The starting design is a nanobody that sits against the helices and an N-terminal strand of its target, a toxin from Vandammella animalimorsus.

Target sequence: MPVNYQLTNQAVADLASIWEYSANQWGIAQAERYVRLIDQACQALGAGRLQGQSAEAIRSGYHKYVIGQHLLFYRHQGSNPLLIVRILHQRMDAARHLE

Starting nanobody: QVQLVESGGGLVQAGGSLRLSCAVSGRSFTLIPMGWFRQAPGKEREFVAGISWNKGTTYVADSAKGRFTISRDNAKNSVYLQMDSLKPEDTALYYCAARLPERLSSGTYRLGPPYWGQGTQVTVSS

Computed backbone of the complex, before any changes:
Amino acid sequence: MPVNYQLTNQAVADLASIWEYSANQWGIAQAERYVRLIDQACQALGAGRLQGQSAEAIRSGYHKYVIGQHLLFYRHQGSNPLLIVRILHQRMDAARHLE
Amino acid sequence: QVQLVESGGGLVQAGGSLRLSCAVSGRSFTLIPMGWFRQAPGKEREFVAGISWNKGTTYVADSAKGRFTISRDNAKNSVYLQMDSLKPEDTALYYCAARLPERLSSGTYRLGPPYWGQGTQVTVSS
Repeated sequence: MPVNYQLTNQAVADLASIWEYSANQWGIAQAERYVRLIDQACQALGAGRLQGQSAEAIRSGYHKYVIGQHLLFYRHQGSNPLLIVRILHQRMDAARHLE
Repeated sequence: QVQLVESGGGLVQAGGSLRLSCAVSGRSFTLIPMGWFRQAPGKEREFVAGISWNKGTTYVADSAKGRFTISRDNAKNSVYLQMDSLKPEDTALYYCAARLPERLSSGTYRLGPPYWGQGTQVTVSS
């Protein structure tokens, strides 16, 4: 299957924590819907159907995109699929959590 | 091939205890988020307890707080649900579930679909 985006290890952990928190708060159906929404946004960013804003002030070459209550932080990898670096809650300090 | 296998269910009287186990085969679970869910007849599957991937933070549904404890044993690739003070309302099929990251040749990951075990029956009689 074609892959429009890839995840760092930390982004995988971010997404898994989002699913578990959402499942605890709103149930399985809502948690799966939210994770699917995030996945769809990542695919659209990787395919060029969506475009985030520059996050250069935080880290050179990074971009951000708002989805639900979270920010997708990503960067391009030349010919490789787009890399999702972190998925952080909007209230978090991104500079302290980006590597 | 990753598999989740639940065990430890059974018939117990109200007020009793059971310990459920979920064994993960096929890879180390230190990178795997784990959670317990249950489904009673005629009801939707609901979250019971979970343990976060990176910090081991535990989450327990309000209906089970103070009675159920989730833990993990990395050496045995297992997650446990200790259920105390069981009530007839806890009667359900209990599933463990995880989303398992798939490592790509580049060293990055793809998030796979959720994996579910076959379930273990817990029946609490009055």

Numbering is sequential along each chain, not by an antibody scheme. The nanobody's CDR3 pairs the backbone of Y109 with target L7, rests P101 and L111 against target V12 and L15, and forms a salt bridge from R99 to target E32. Framework residues cover target W19, A23, N24 and I28. All structures and outcomes here are computed predictions, not measurements.

## Mutant 1

What does P101->F do in CDR3?

Result: It is predicted to bind better and becomes the baseline. Proline touches only target V12, whereas phenylalanine also reaches L7 and L15. The larger ring probably fills a hydrophobic patch between strand and helix.

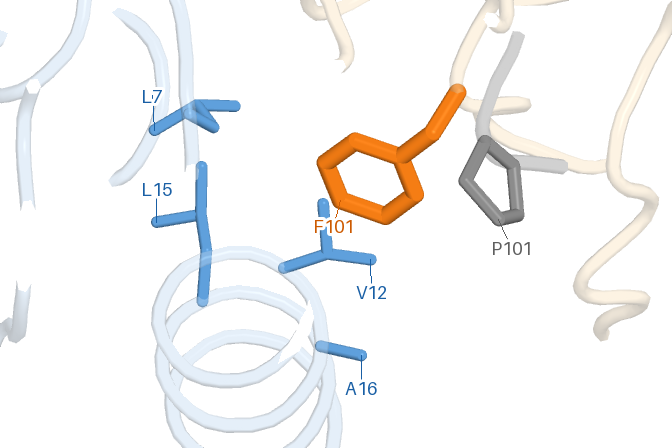
P101->F near target L7, V12, L15 and A16, with the old side chain gray, the new one orange and target residues blue. In every panel, a dashed line is a polar contact in that particular model; some don't hold up in repeat predictions, and the text doesn't count them.

## Mutant 2

How does T30->V + S52->A, in CDR1 and CDR2, fare?

Result: The pair comes out far ahead in the prediction and is carried forward. Alanine settles against target E20, which serine only grazes, while binder position 30 has no steady contact either way. Binder I32 and L111 gain contacts with target W19 and V35, although binder Y109 leaves target N9. The interface may fit more snugly, but neither edit can be credited alone.

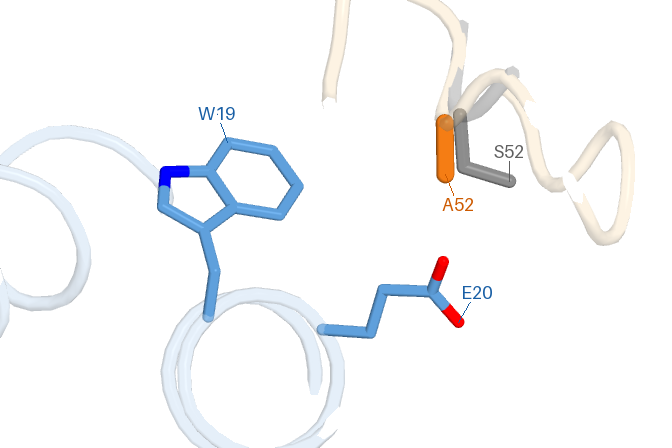
S52->A near target W19 and E20, with the old binder laid onto the new pose.

## Mutant 3

Does removing a CDR1 proline, P33->A, matter?

Result: The mutant outperforms the baseline in silico and replaces it. Both side chains lie against target W19, so the contacts do not explain the gain. Alanine may let the backbone relax.

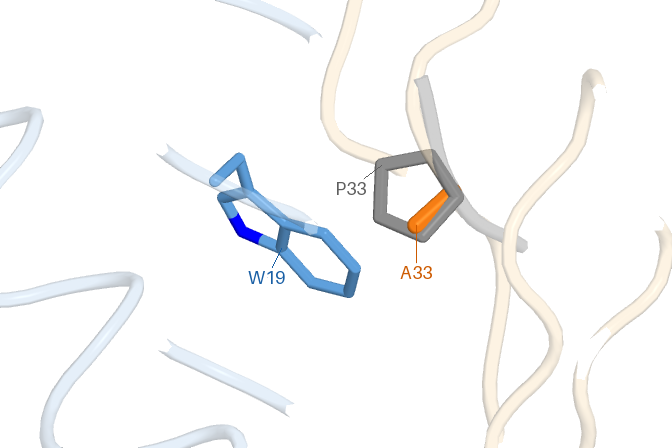
P33->A beside target W19.

## Mutant 4

What comes of a long, charged side chain in CDR2, T57->K?

Result: The prediction is about level, so the baseline stays. Lysine lies against target N24, which threonine only brushes, but the added contact brings no evident benefit.

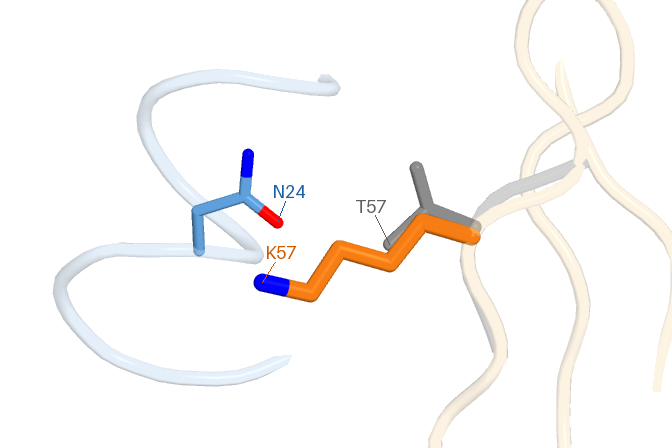
T57->K beside target N24.

## Mutant 5

What if CDR2 loses a charge through K55->N?

Result: Predicted binding hardly changes, and the edit is dropped. Both residues only skim target E20. That glutamate gains a hydrogen bond from binder N54 and loses contact with binder A52, perhaps an even trade.

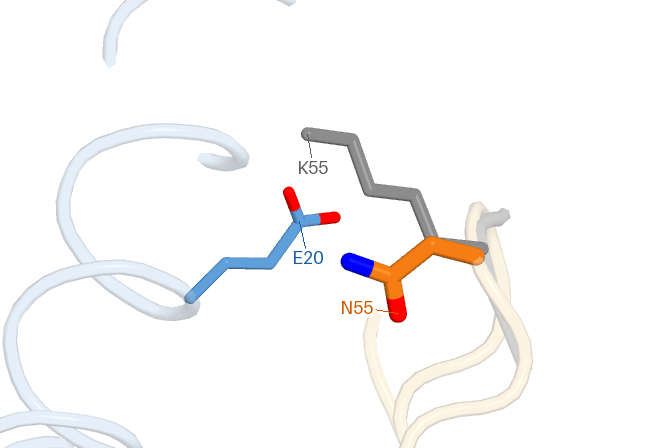
K55->N beside target E20.

## Mutant 6

How do the smaller side chains of Y59->H + F101->L compare?

Result: They fall far behind in the prediction. In CDR2, histidine keeps tyrosine's contacts with target A23, N24 and I28, including the hydrogen bond to N24. The baseline phenylalanine spans target L7, V12, L15 and A16, but leucine retains only V12. That loss is the likelier cause, though the edits are not separated.

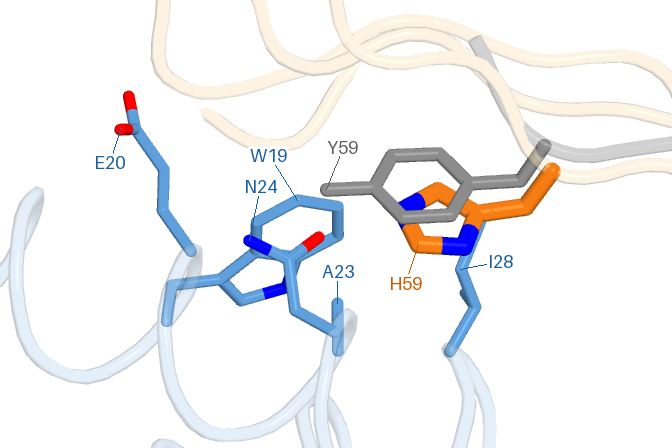
Y59->H near target W19, E20, A23, N24 and I28.

## Mutant 7

What follows from Y109->N + L111->I in CDR3?

Result: This mutant is predicted to bind far worse. The backbone hydrogen bonds to target L7 and Y5 survive, but position 109 shifts its packing from target V12 to L7, and position 111 swaps target V35 for I38. Binder F101 and L104 also lose target A16 and Q6. Side-chain fit seems to matter beyond backbone pairing, and either edit could be responsible.

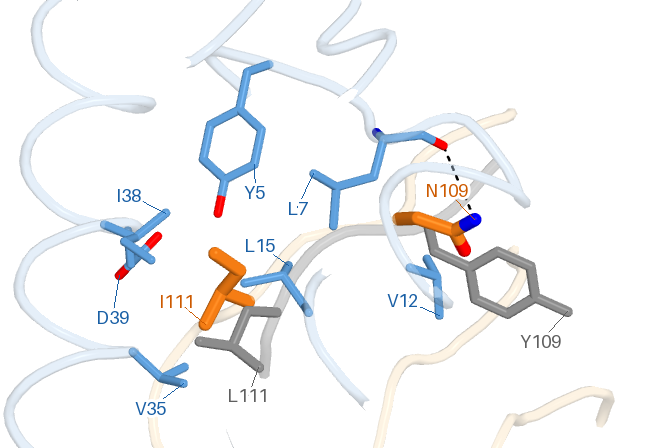
Y109->N + L111->I among target Y5, L7, V12, L15, V35, I38 and D39.

## Mutant 8

What does an amide, T57->N, do in CDR2?

Result: It roughly ties in silico and is not kept. Asparagine turns a marginal contact with target N24 into a hydrogen bond. Since lysine also changes little, this position appears tolerant.

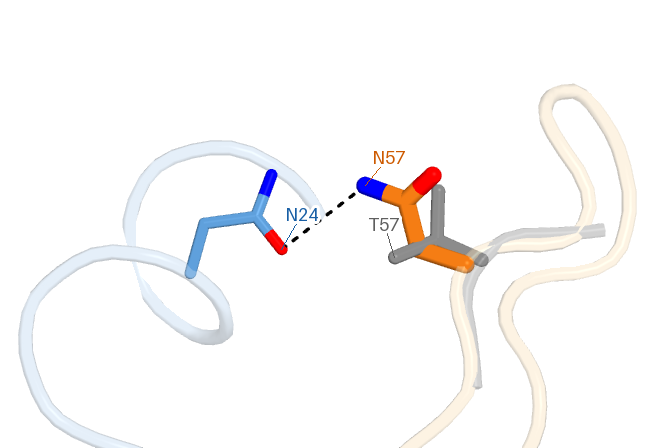
T57->N beside target N24.

## Mutant 9

How does CDR3 respond to L104->E?

Result: The mutant underperforms by a wide margin in silico. Leucine rests on target V3 and Q6, while glutamate keeps only V3. A charged group is probably costly to remove from water at a spot suited to nonpolar packing.

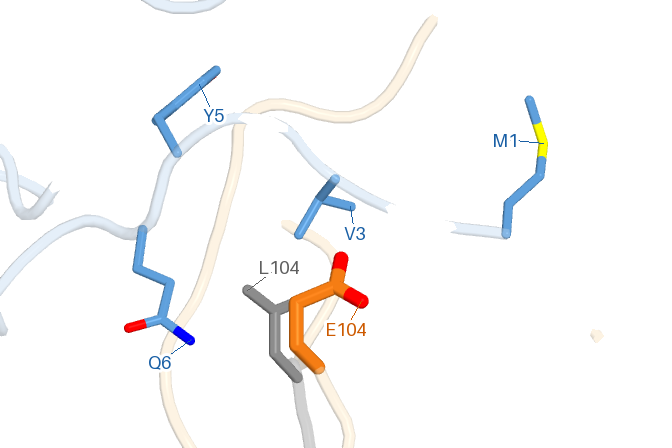
L104->E near target M1, V3, Y5 and Q6.

## Mutant 10

What about A33->N + T108->D, in CDR1 and CDR3?

Result: Predicted binding is much worse. The two positions still touch target W19 and Q6 respectively, so the contacts offer no explanation. Added polarity may be unwelcome at either site.

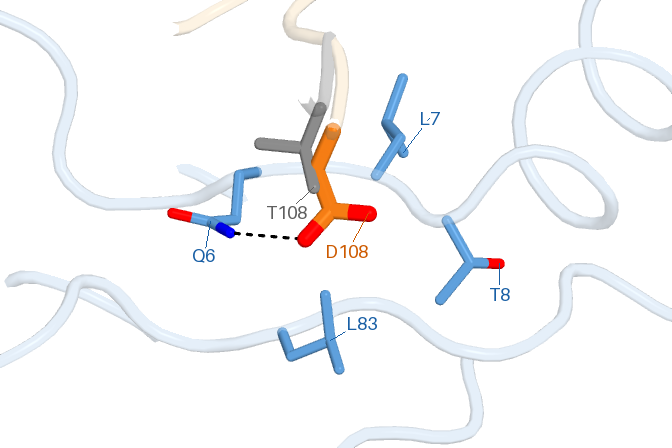
T108->D near target Q6, L7, T8 and L83.

## Mutant 11

Where does a shorter acid, L104->D, leave the design?

Result: It lands far behind the baseline in the prediction. Aspartate hydrogen-bonds to target Q6 but gives up leucine's packing against V3 and Q6. The new bond apparently cannot replace that nonpolar contact.

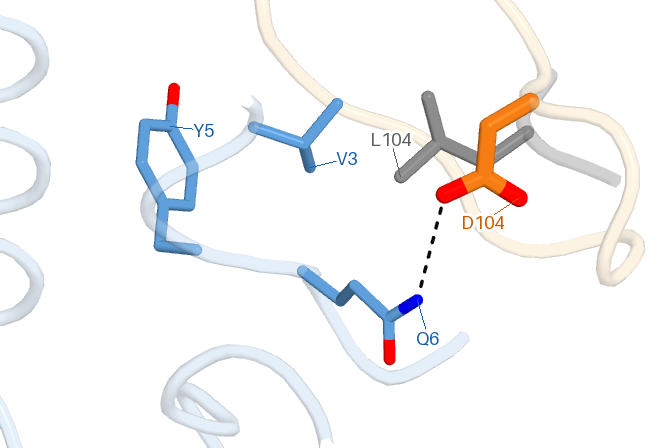
L104->D near target V3, Y5 and Q6.

## Mutant 12

What happens when L111->Y adds a ring to CDR3?

Result: The design is predicted to bind much worse. Tyrosine keeps target V35 and D39 and leans on Y5, but loses L15 and the backbone hydrogen bond to Y5. Binder R110 also parts from target Y5, suggesting that the bulk displaces this stretch of loop.

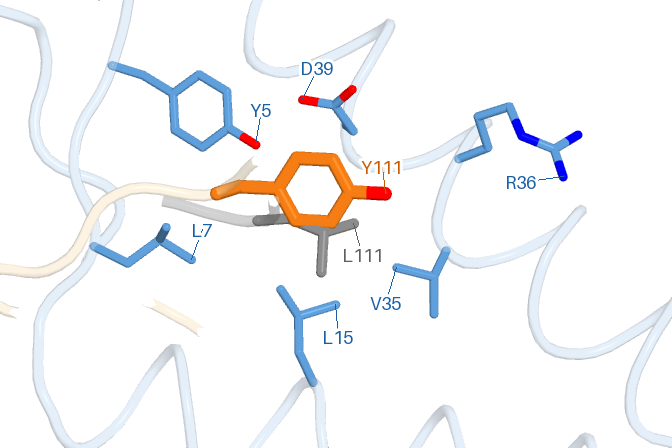
L111->Y among target Y5, L7, L15, V35, R36 and D39.

## Mutant 13

And a smaller residue there, L111->V?

Result: Valine greatly underperforms leucine in silico. It preserves the backbone bond to target Y5 and the contact with D39, but no longer reaches L15 or V35. Binder F101 also loses target L7. Valine seems too short for the site.

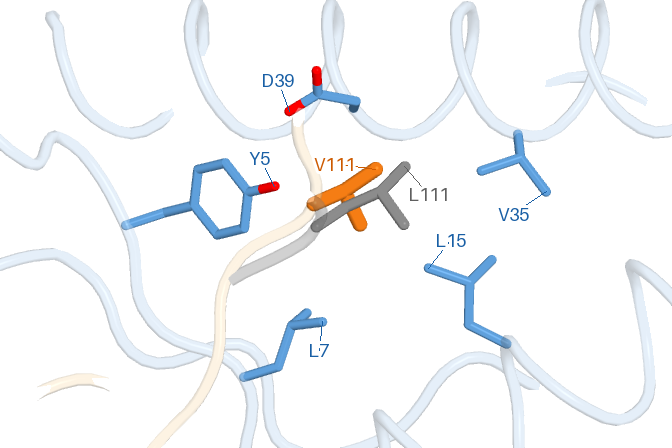
L111->V among target Y5, L7, L15, V35 and D39.

## Mutant 14

What difference does one hydroxyl, F101->Y, make?

Result: The mutant comes out far behind in the prediction. The ring still meets target L7, V12 and L15 but loses A16. Binder L111 also loses its backbone bond to target Y5 and its contact with V35. Accommodating the hydroxyl may push CDR3 out of position.

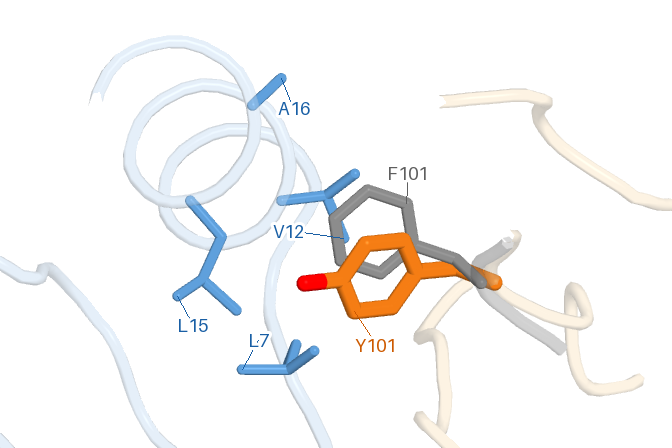
F101->Y near target L7, V12, L15 and A16.

## Mutant 15

How does the conservative CDR3 pair S106->T + T108->V perform?

Result: It is predicted to bind far worse. Position 106 loses a faint contact with target Q6, while position 108 stays against that residue. So small a change in contacts does not explain the drop.

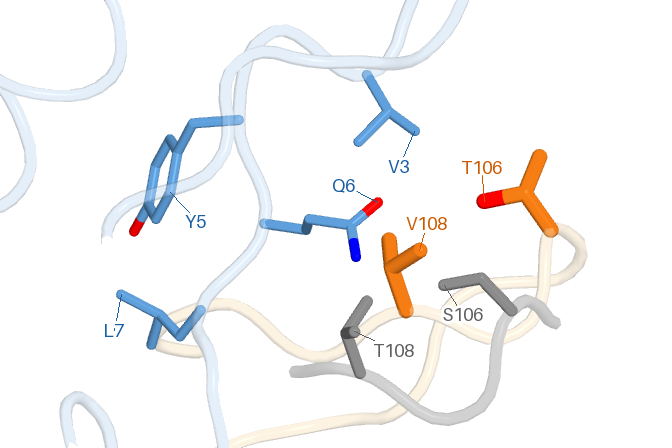
S106->T + T108->V near target V3, Y5, Q6 and L7.

## Mutant 16

What do two acids, F101->E + L104->D, do together?

Result: They underperform heavily in silico. Glutamate holds only target V12, abandoning L7, L15 and A16, and aspartate again trades packing for a hydrogen bond to target Q6. Charge probably suits the hydrophobic patch poorly, but L104->D alone already causes a large drop, so glutamate's share is unknown.

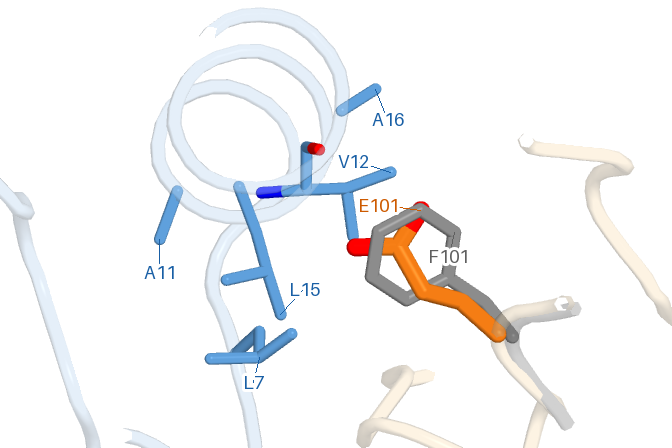
F101->E near target L7, A11, V12, L15 and A16.

## What this target wants

The best design is mutant 3, carrying T30->V + P33->A + S52->A + P101->F. It is predicted to bind far better than the start, with a confidently modelled interface.

Final nanobody: QVQLVESGGGLVQAGGSLRLSCAVSGRSFVLIAMGWFRQAPGKEREFVAGIAWNKGTTYVADSAKGRFTISRDNAKNSVYLQMDSLKPEDTALYYCAARLFERLSSGTYRLGPPYWGQGTQVTVSS

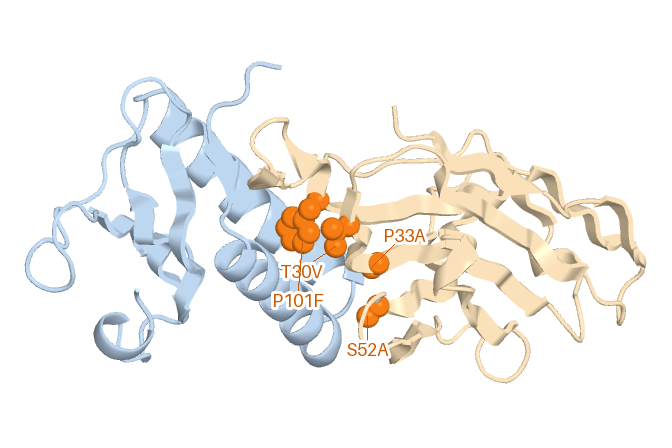
The final complex, with the target pale blue, the binder pale orange and side chains that differ from the start as orange spheres.

The predictions favor closely fitted hydrophobic side chains in CDR3: phenylalanine at 101 over target L7, V12, L15 and A16, leucine at 104 against target V3 and Q6, and leucine at 111 reaching target L15 and V35. Backbone hydrogen bonds from binder Y109 and L111 hold the target strand. Binder R99 pairs with target E32, though no edit tests that salt bridge.

Outside CDR3, the predictions favor alanine at 33 against target W19. Alanine at 52, beside target E20, is supported only together with valine at 30. Binder Y59 covers target A23, N24 and I28, while the polar swaps at binder positions 55 and 57 make little difference.

They disfavor an acid at 104, a hydroxyl on the ring at 101, and either shrinking or enlarging leucine 111. On this surface, a new hydrogen bond appears to be a poor exchange for well-fitted nonpolar packing.